A tryptophan near the C-terminus of Trichoplax Spc24, a kinetochore protein, stands in a site of helices and short strands rich in aromatic side chains. The starting binder meets this site with three helices and a loop.

Target: MEEKLTQAIESISLSEADSETKVLIDITAQEKQQAENQAENDHFYSKAIENLQKKYQELEQSSRSANLRNDNDATKLNQLIQQKESTSKDRKTVETQVMEKTKCKQFFDLYTNISGIEWNYHCSADQIKGVIMYENDCKPFALNVSENTDFEMTNKLWQLL

Starting binder: SDEEVAELLNAMMEELDEEAEKEEDPNIKRILRLMRLFFGGPPEDEEEPEDQVPDPDSPYIQILIDRLRKVLESN

This is the structural model for those sequences.
Amino acid sequence: MEEKLTQAIESISLSEADSETKVLIDITAQEKQQAENQAENDHFYSKAIENLQKKYQELEQSSRSANLRNDNDATKLNQLIQQKESTSKDRKTVETQVMEKTKCKQFFDLYTNISGIEWNYHCSADQIKGVIMYENDCKPFALNVSENTDFEMTNKLWQLL
Amino acid sequence: SDEEVAELLNAMMEELDEEAEKEEDPNIKRILRLMRLFFGGPPEDEEEPEDQVPDPDSPYIQILIDRLRKVLESN
Repeated sequence: MEEKLTQAIESISLSEADSETKVLIDITAQEKQQAENQAENDHFYSKAIENLQKKYQELEQSSRSANLRNDNDATKLNQLIQQKESTSKDRKTVETQVMEKTKCKQFFDLYTNISGIEWNYHCSADQIKGVIMYENDCKPFALNVSENTDFEMTNKLWQLL
Repeated sequence: SDEEVAELLNAMMEELDEEAEKEEDPNIKRILRLMRLFFGGPPEDEEEPEDQVPDPDSPYIQILIDRLRKVLESN
């Protein structure tokens, strides 16, 4: 009788020990599974954050590249504007000079037609040269500046007419 | 009229004076001054005739007046 009770008590006690051990094993397995799930979630969010950081860096780099292109295009545009302004200024200068030369030619042609004297404007400092124009003839003249006063030159020109 | 044409000739002489003042090349400047003197007709004195006004009664100025009139009519 006692031996069976002692065996039963020991059996119950062993069963409780096994039950407590099984519960501890189950708690440990559950904690391991929660830790694995937490690590998997942390890894997923860490990868998601990393991917977002990469996309942000790509967008930032793209934005910097676009700003650099815009700055370069603005620089090129300013250079082209300056070239255009310089060319326009040079063109206006040439147009002014052409207009002045045209007015000078018309001016001298008028005076040539009235005086009958076509002056040589490419003469040296030593001589006054030109051509006296008649209806059917012309007479070249050359007057030395050192040998003639303006009075004498004027009189000689009238005598040749 | 001859007086009106003589006034135009005098205005042309004044423009020659202005162009001579502007001109930097001394050779061209001298030519402009000689032409200005020429339009005053033959000088009467050996002194340089700087301020001659065309005399419409001068036979020399009449030649210039007739040529100027022809130029005006050809326009």

Structures and binding outcomes are all computed, and none has been checked by experiment. Each trial alters the baseline, the best design so far. Substituted residues are the binder's, and the partners they touch, such as that tryptophan, Trp158, are the target's.

Trial 1 puts serine in place of Met13, methionine in place of Leu16, tyrosine in place of Leu64 and phenylalanine in place of Val71. Leu16 rests against Phe107 and Tyr111, and Leu64 against Ile114 and Trp158; the other two only graze the target. Predicted affinity falls far below the baseline. No reliable complex emerges, so crowding by the new rings is only a guess.

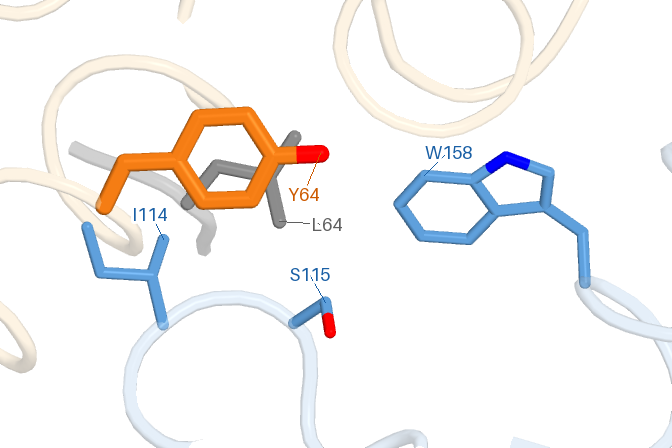
Tyrosine in place of Leu64 near Ile114, Ser115 and Trp158, with the old side chain gray, the new one orange and target residues blue. Dashes in these pictures mark polar contacts in a single prediction; the text counts only contacts that most of the models share.

Trial 2 puts threonine in place of Asp45, a loop residue brushing Phe151, and serine in place of Arg69, which has no lasting partner. With these substitutions, the complex is expected to be about as stable as before. Contacts are unchanged, suggesting neither charge matters much. The baseline stays.

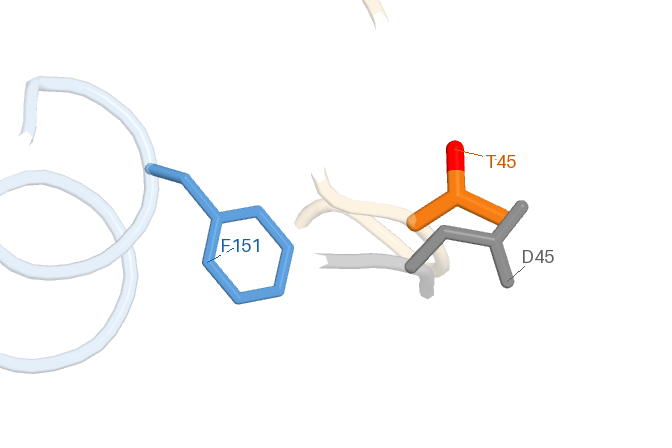
Threonine in place of Asp45, beside Phe151.

Trial 3 puts tryptophan in place of Leu34 and valine in place of Leu64. Leu34, on the second helix, nestles among Trp119, Ile128, Asp150 and Met153, while Leu64 spans Ile114 and Trp158. The pair pushes predicted binding sharply downward. The complex cannot be modelled with confidence; an indole may be too large for Leu34's pocket, though the valine could contribute.

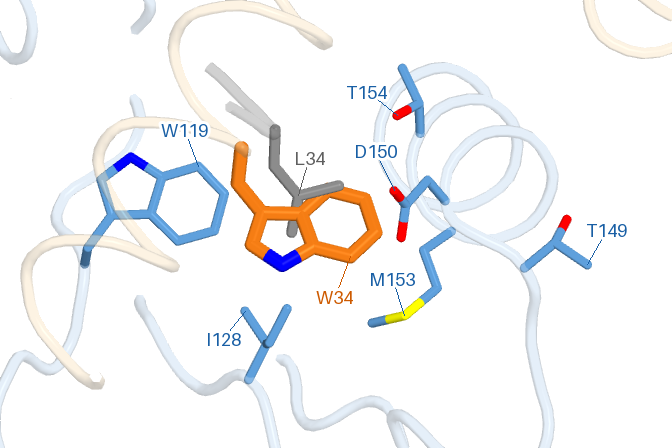
Tryptophan in place of Leu34, among Trp119, Ile128, Asp150 and Met153.

Trial 4 puts isoleucine in place of Glu15, glutamine in place of Asn27, asparagine in place of Leu37 and proline in place of Glu46. The old residues touch Phe107, Ala125, Asp150 and Phe151, respectively. This variant gains predicted affinity and becomes the baseline. The binder resettles, with Ile15 against the target's Phe44 and Phe107, Pro46 against Phe151, and Asn37 largely disengaged. Gln27 meets Cys123 and Ala125 and hydrogen-bonds to the backbone of Ser124 and Gln127. Its longer reach and the nonpolar Ile15 plausibly help, but neither is tested alone.

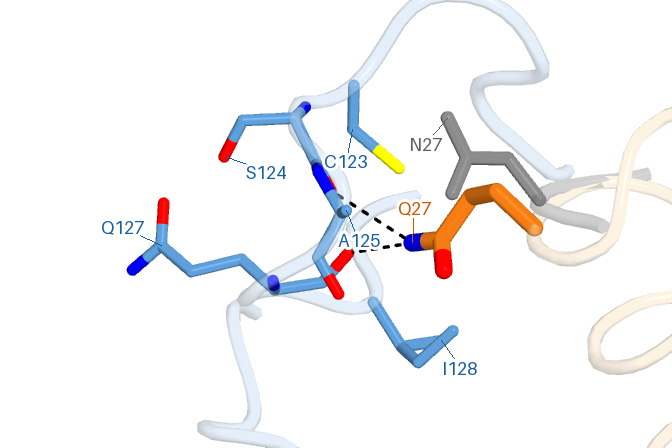
Glutamine in place of Asn27 near Cys123, Ser124, Ala125 and Gln127, with the old binder overlaid on the new pose.

Trial 5 puts aspartate in place of Glu4, glutamine in place of Met35, asparagine in place of Phe39 and valine in place of Leu64. Glu4 skims the target's Leu59, Met35 lies against Tyr111 and Trp119, Phe39 covers Tyr111, Ile114 and Ser115, and Leu64 reaches Ile114 and Trp158. Computed affinity is greatly decreased. In a shifted pose, Gln35 hydrogen-bonds to Ser115 and Trp119, but both new amides leave Tyr111, and Val64 loses Trp158. Polar bonds apparently cannot repay the lost hydrophobic cover.

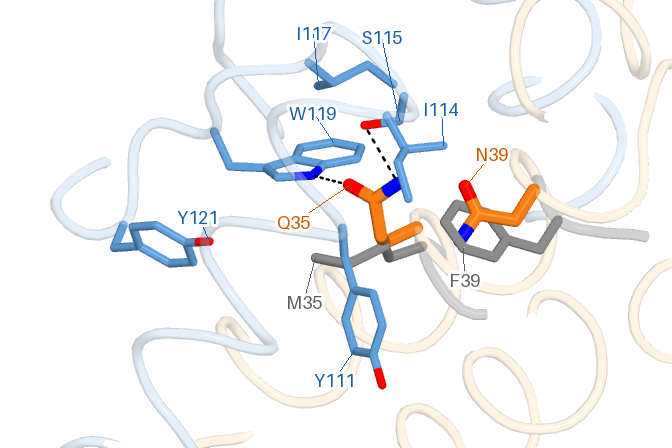
Glutamine in place of Met35 and asparagine in place of Phe39, near Tyr111, Ser115 and Trp119.

Trial 6 puts alanine in place of Val5, which is off the interface, and glutamate in place of Pro46, which leans on Phe151. The modelled complex is about as stable as the baseline, which stays. The binder moves and Glu46 only brushes Phe151, so proline here seems unlikely to explain the gain in trial 4.

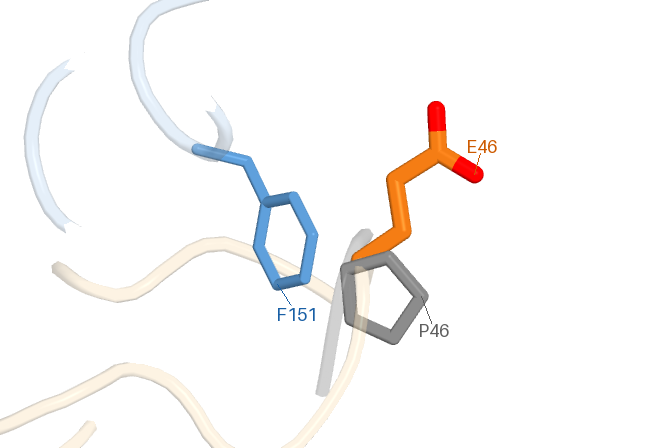
Glutamate in place of Pro46 beside Phe151, with the old binder overlaid on the new pose.

Trial 7 puts leucine in place of Pro43, which sits against Phe151, Thr154 and Asn155, and valine in place of Leu64, next to Ile114 and Trp158. Together they push predicted binding downward. Although the pose changes, Val64 keeps its partners, and Leu43 holds Phe151 and Thr154 while forming a backbone hydrogen bond to Asn155. The contacts explain little; a looser loop or valine's weaker helix preference might be responsible.

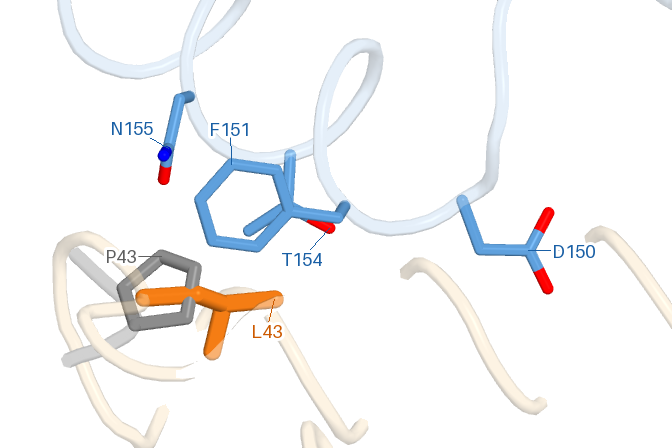
Leucine in place of Pro43 near Phe151, Thr154 and Asn155, with the old binder overlaid on the new pose.

Trial 8 puts aspartate in place of Glu19, which grazes the target's Asn41 and Phe44, and glutamate in place of Asn37, which grazes Asp150 and Thr154. The variant loses predicted affinity. Asp19 has no steady partner, and as the binder shifts, its Ile15 leaves Phe107 and its Met12 loses a backbone hydrogen bond to Tyr111. Aspartate may unsettle the first helix, or Glu37 may be repelled by Asp150.

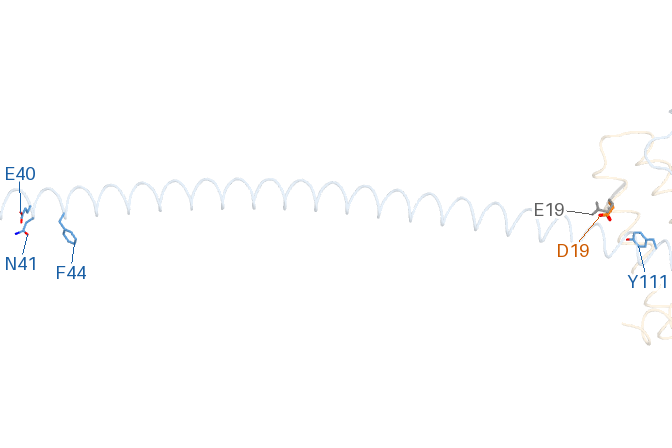
Aspartate in place of Glu19, near the target's Glu40, Asn41, Phe44 and Tyr111.

Trial 9 puts phenylalanine in place of Leu8, valine in place of Pro42, alanine in place of Pro43 and arginine in place of Glu44. Pro42 rests on Trp158 and Pro43 on Phe151, Thr154 and Asn155; the others are peripheral. Modelled affinity is decreased relative to the baseline. In the altered pose Val42 keeps Trp158, while Ala43 gives up Thr154 despite a backbone hydrogen bond to Asn155. Removing both prolines probably costs loop rigidity.

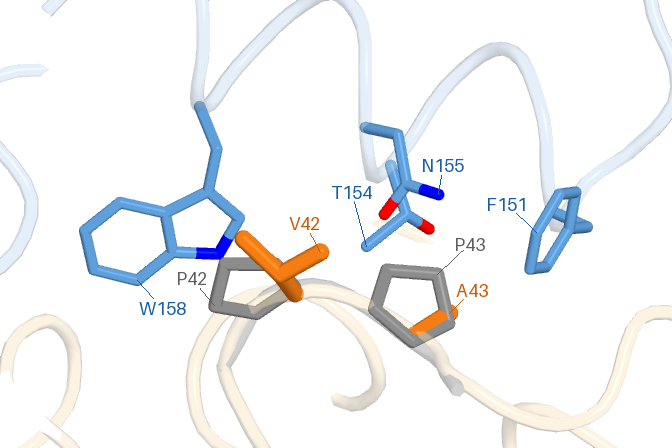
Valine in place of Pro42 and alanine in place of Pro43, near Phe151, Thr154, Asn155 and Trp158.

Trial 10 puts leucine in place of Phe39, which covers Tyr111, Ile114 and Ser115, and threonine in place of Asp45, at the edge of Phe151. The complex is predicted to be more stable, and both substitutions enter the baseline. Leu39 touches only Tyr111, but the binder settles differently: its Met35 gains Tyr121 and a backbone hydrogen bond to Tyr111, while its Met12 loses such a bond and gains Phe107. Since Thr45 made little difference in trial 2, leucine is the likelier cause, perhaps letting its neighbours seat better.

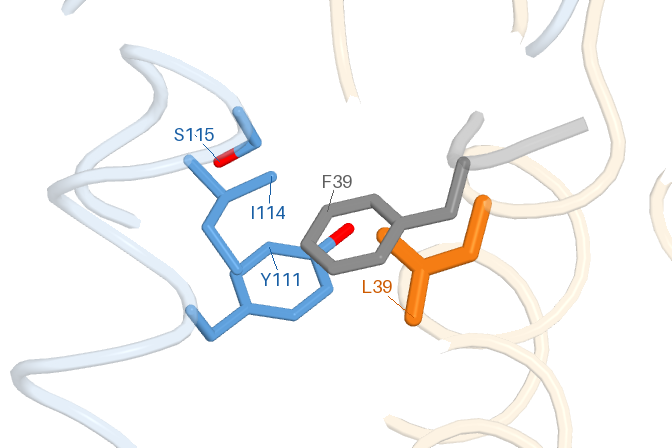
Leucine in place of Phe39, near Tyr111, Ile114 and Ser115.

Trial 11 puts isoleucine in place of both Leu8, now against the target's Leu52, and Val71, against Leu110. This moves predicted binding essentially nowhere, and the baseline stays. Ile8 loses its partner while Ile71 adds Asn113; these edge contacts may be minor or may cancel.

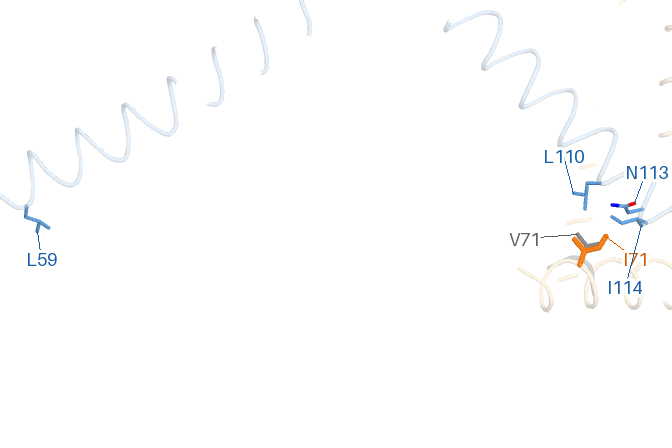
Isoleucine in place of Val71, near Leu110, Asn113 and Ile114.

Trial 12 puts phenylalanine in place of Glu4, valine in place of Leu34, methionine in place of Leu39 and alanine in place of Thr45. Leu34 fills its pocket by Trp119 and Leu39 touches Tyr111; the others make little or no contact. The variant loses computed affinity. Met39 retains Tyr111, but Val34 no longer reaches Ile128 or Asp150. Alongside trial 3, this suggests the pocket is sized for leucine.

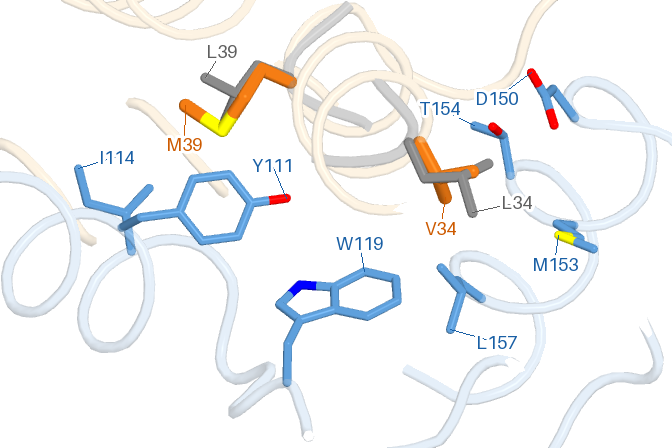
Valine in place of Leu34 and methionine in place of Leu39, near Tyr111, Trp119, Asp150 and Met153.

Trial 13 puts lysine in place of Glu4, glutamate in place of Pro42, threonine in place of Glu44 and glycine in place of Thr45. Only Pro42, on Trp158, makes a firm contact. Predicted affinity is far below the baseline. Glu42 leaves Trp158 and the binder's Pro46 leaves Phe151. A charge likely suits the indole face poorly, and glycine may slacken the loop.

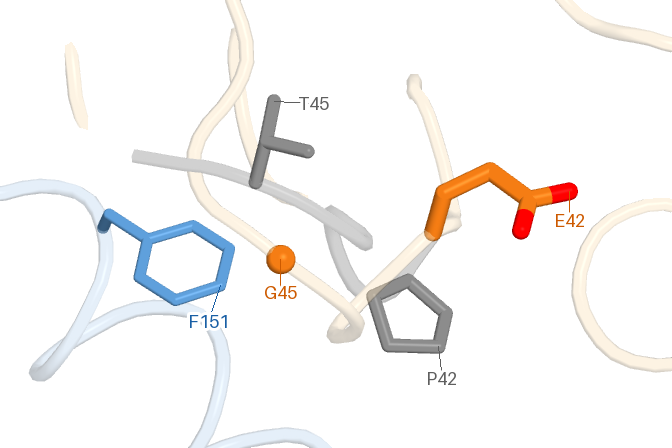
Glutamate in place of Pro42 and glycine in place of Thr45 near Phe151, with the old binder overlaid on the new pose.

Trial 14 puts tryptophan in place of both Ile31, which lies against Trp119 and Tyr121, and Leu64, against Ile114 and Trp158. The complex is expected to be much less stable. Both rings reach further, Trp31 to Asn120, Cys123 and Ile128, and Trp64 to Ser115 and Leu161. However, the binder's Leu32 loses Phe108, Leu34 loses Asp150 and Met35 loses Tyr121, so the bulk seems to displace the second helix.

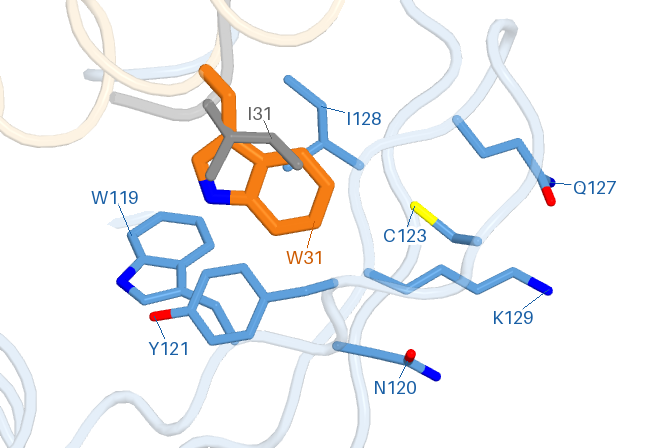
Tryptophan in place of Ile31, near Trp119, Asn120, Tyr121, Cys123 and Ile128.

Trial 15 puts glycine in place of Pro43, leucine in place of Tyr60, serine in place of Val71 and alanine in place of Leu72. Pro43 meets Phe151, Thr154 and Asn155, Tyr60 meets Trp158, Val71 meets Leu110, and Leu72 has no steady partner. The set drives predicted binding steeply downward. Gly43 offers only a backbone hydrogen bond to Asn155, Ser71 hardly reaches Leu110, and Leu60 stays on Trp158. Lost nonpolar surface and a floppier loop probably share the cost.

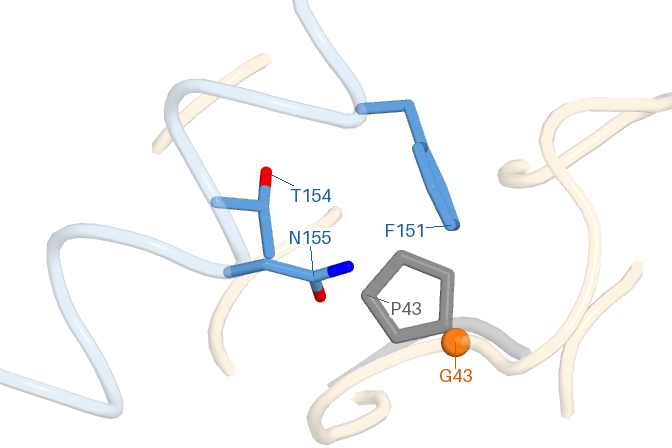
Glycine in place of Pro43, near Phe151, Thr154 and Asn155.

Trial 16 puts tyrosine in place of Met12, phenylalanine in place of Leu16, valine in place of Ile31 and isoleucine in place of Pro42. Met12 and Leu16 share Phe107 and Tyr111, Ile31 touches Trp119 and Tyr121, and Pro42 touches Trp158. The variant loses predicted affinity. Each position keeps its partners, and Tyr12 adds hydrogen bonds to the backbone of Phe107 and Tyr111. The binder shifts and its Pro43 leaves Asn155, but the contacts give no clear cause.

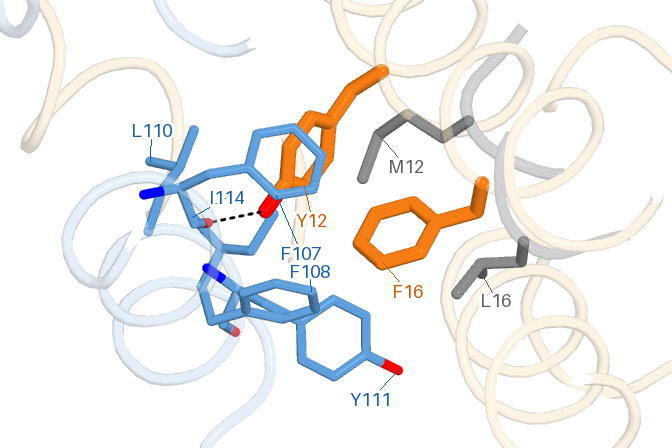
Tyrosine in place of Met12 and phenylalanine in place of Leu16, near Phe107, Leu110, Tyr111 and Ile114.

The best design comes from trial 10 and carries Ile15, Gln27, Asn37, Leu39, Thr45 and Pro46. It is predicted to bind far better than the start, with a confidently modelled interface.

Final binder: SDEEVAELLNAMMEILDEEAEKEEDPQIKRILRLMRNFLGGPPETPEEPEDQVPDPDSPYIQILIDRLRKVLESN

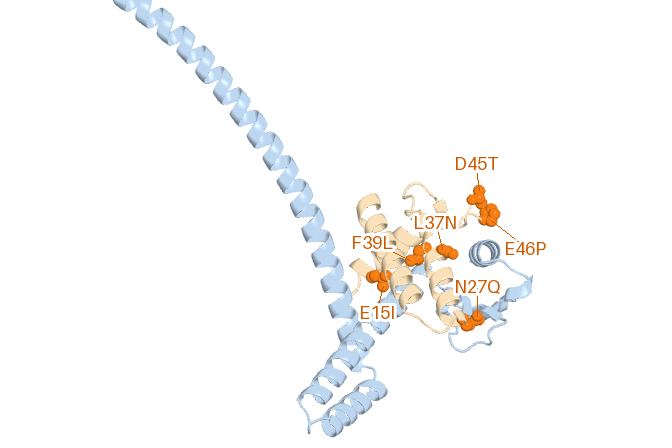
The final complex, with the target pale blue, the binder pale orange and side chains that differ from the start as orange spheres.

The predictions favor medium-sized nonpolar side chains against this aromatic site: binder Met12, Ile15, Leu16, Met35 and Leu39 around target Phe107 and Tyr111, Ile31 and Leu34 beside Trp119, and Leu64 between Ile114 and Trp158. Binder Phe38, against Trp158, and Arg67, bonded to the backbone of Ile114 and Ser115, are part of the interface but are never varied. The models also favor prolines at binder positions 42 and 43, and a glutamine at 27 that reaches the target's backbone. Although these substitutions are only tested in groups, the predictions argue against bulky rings at 31, 34 and 64, valine at 34 and 64, and polar side chains at 35, 39 and 42.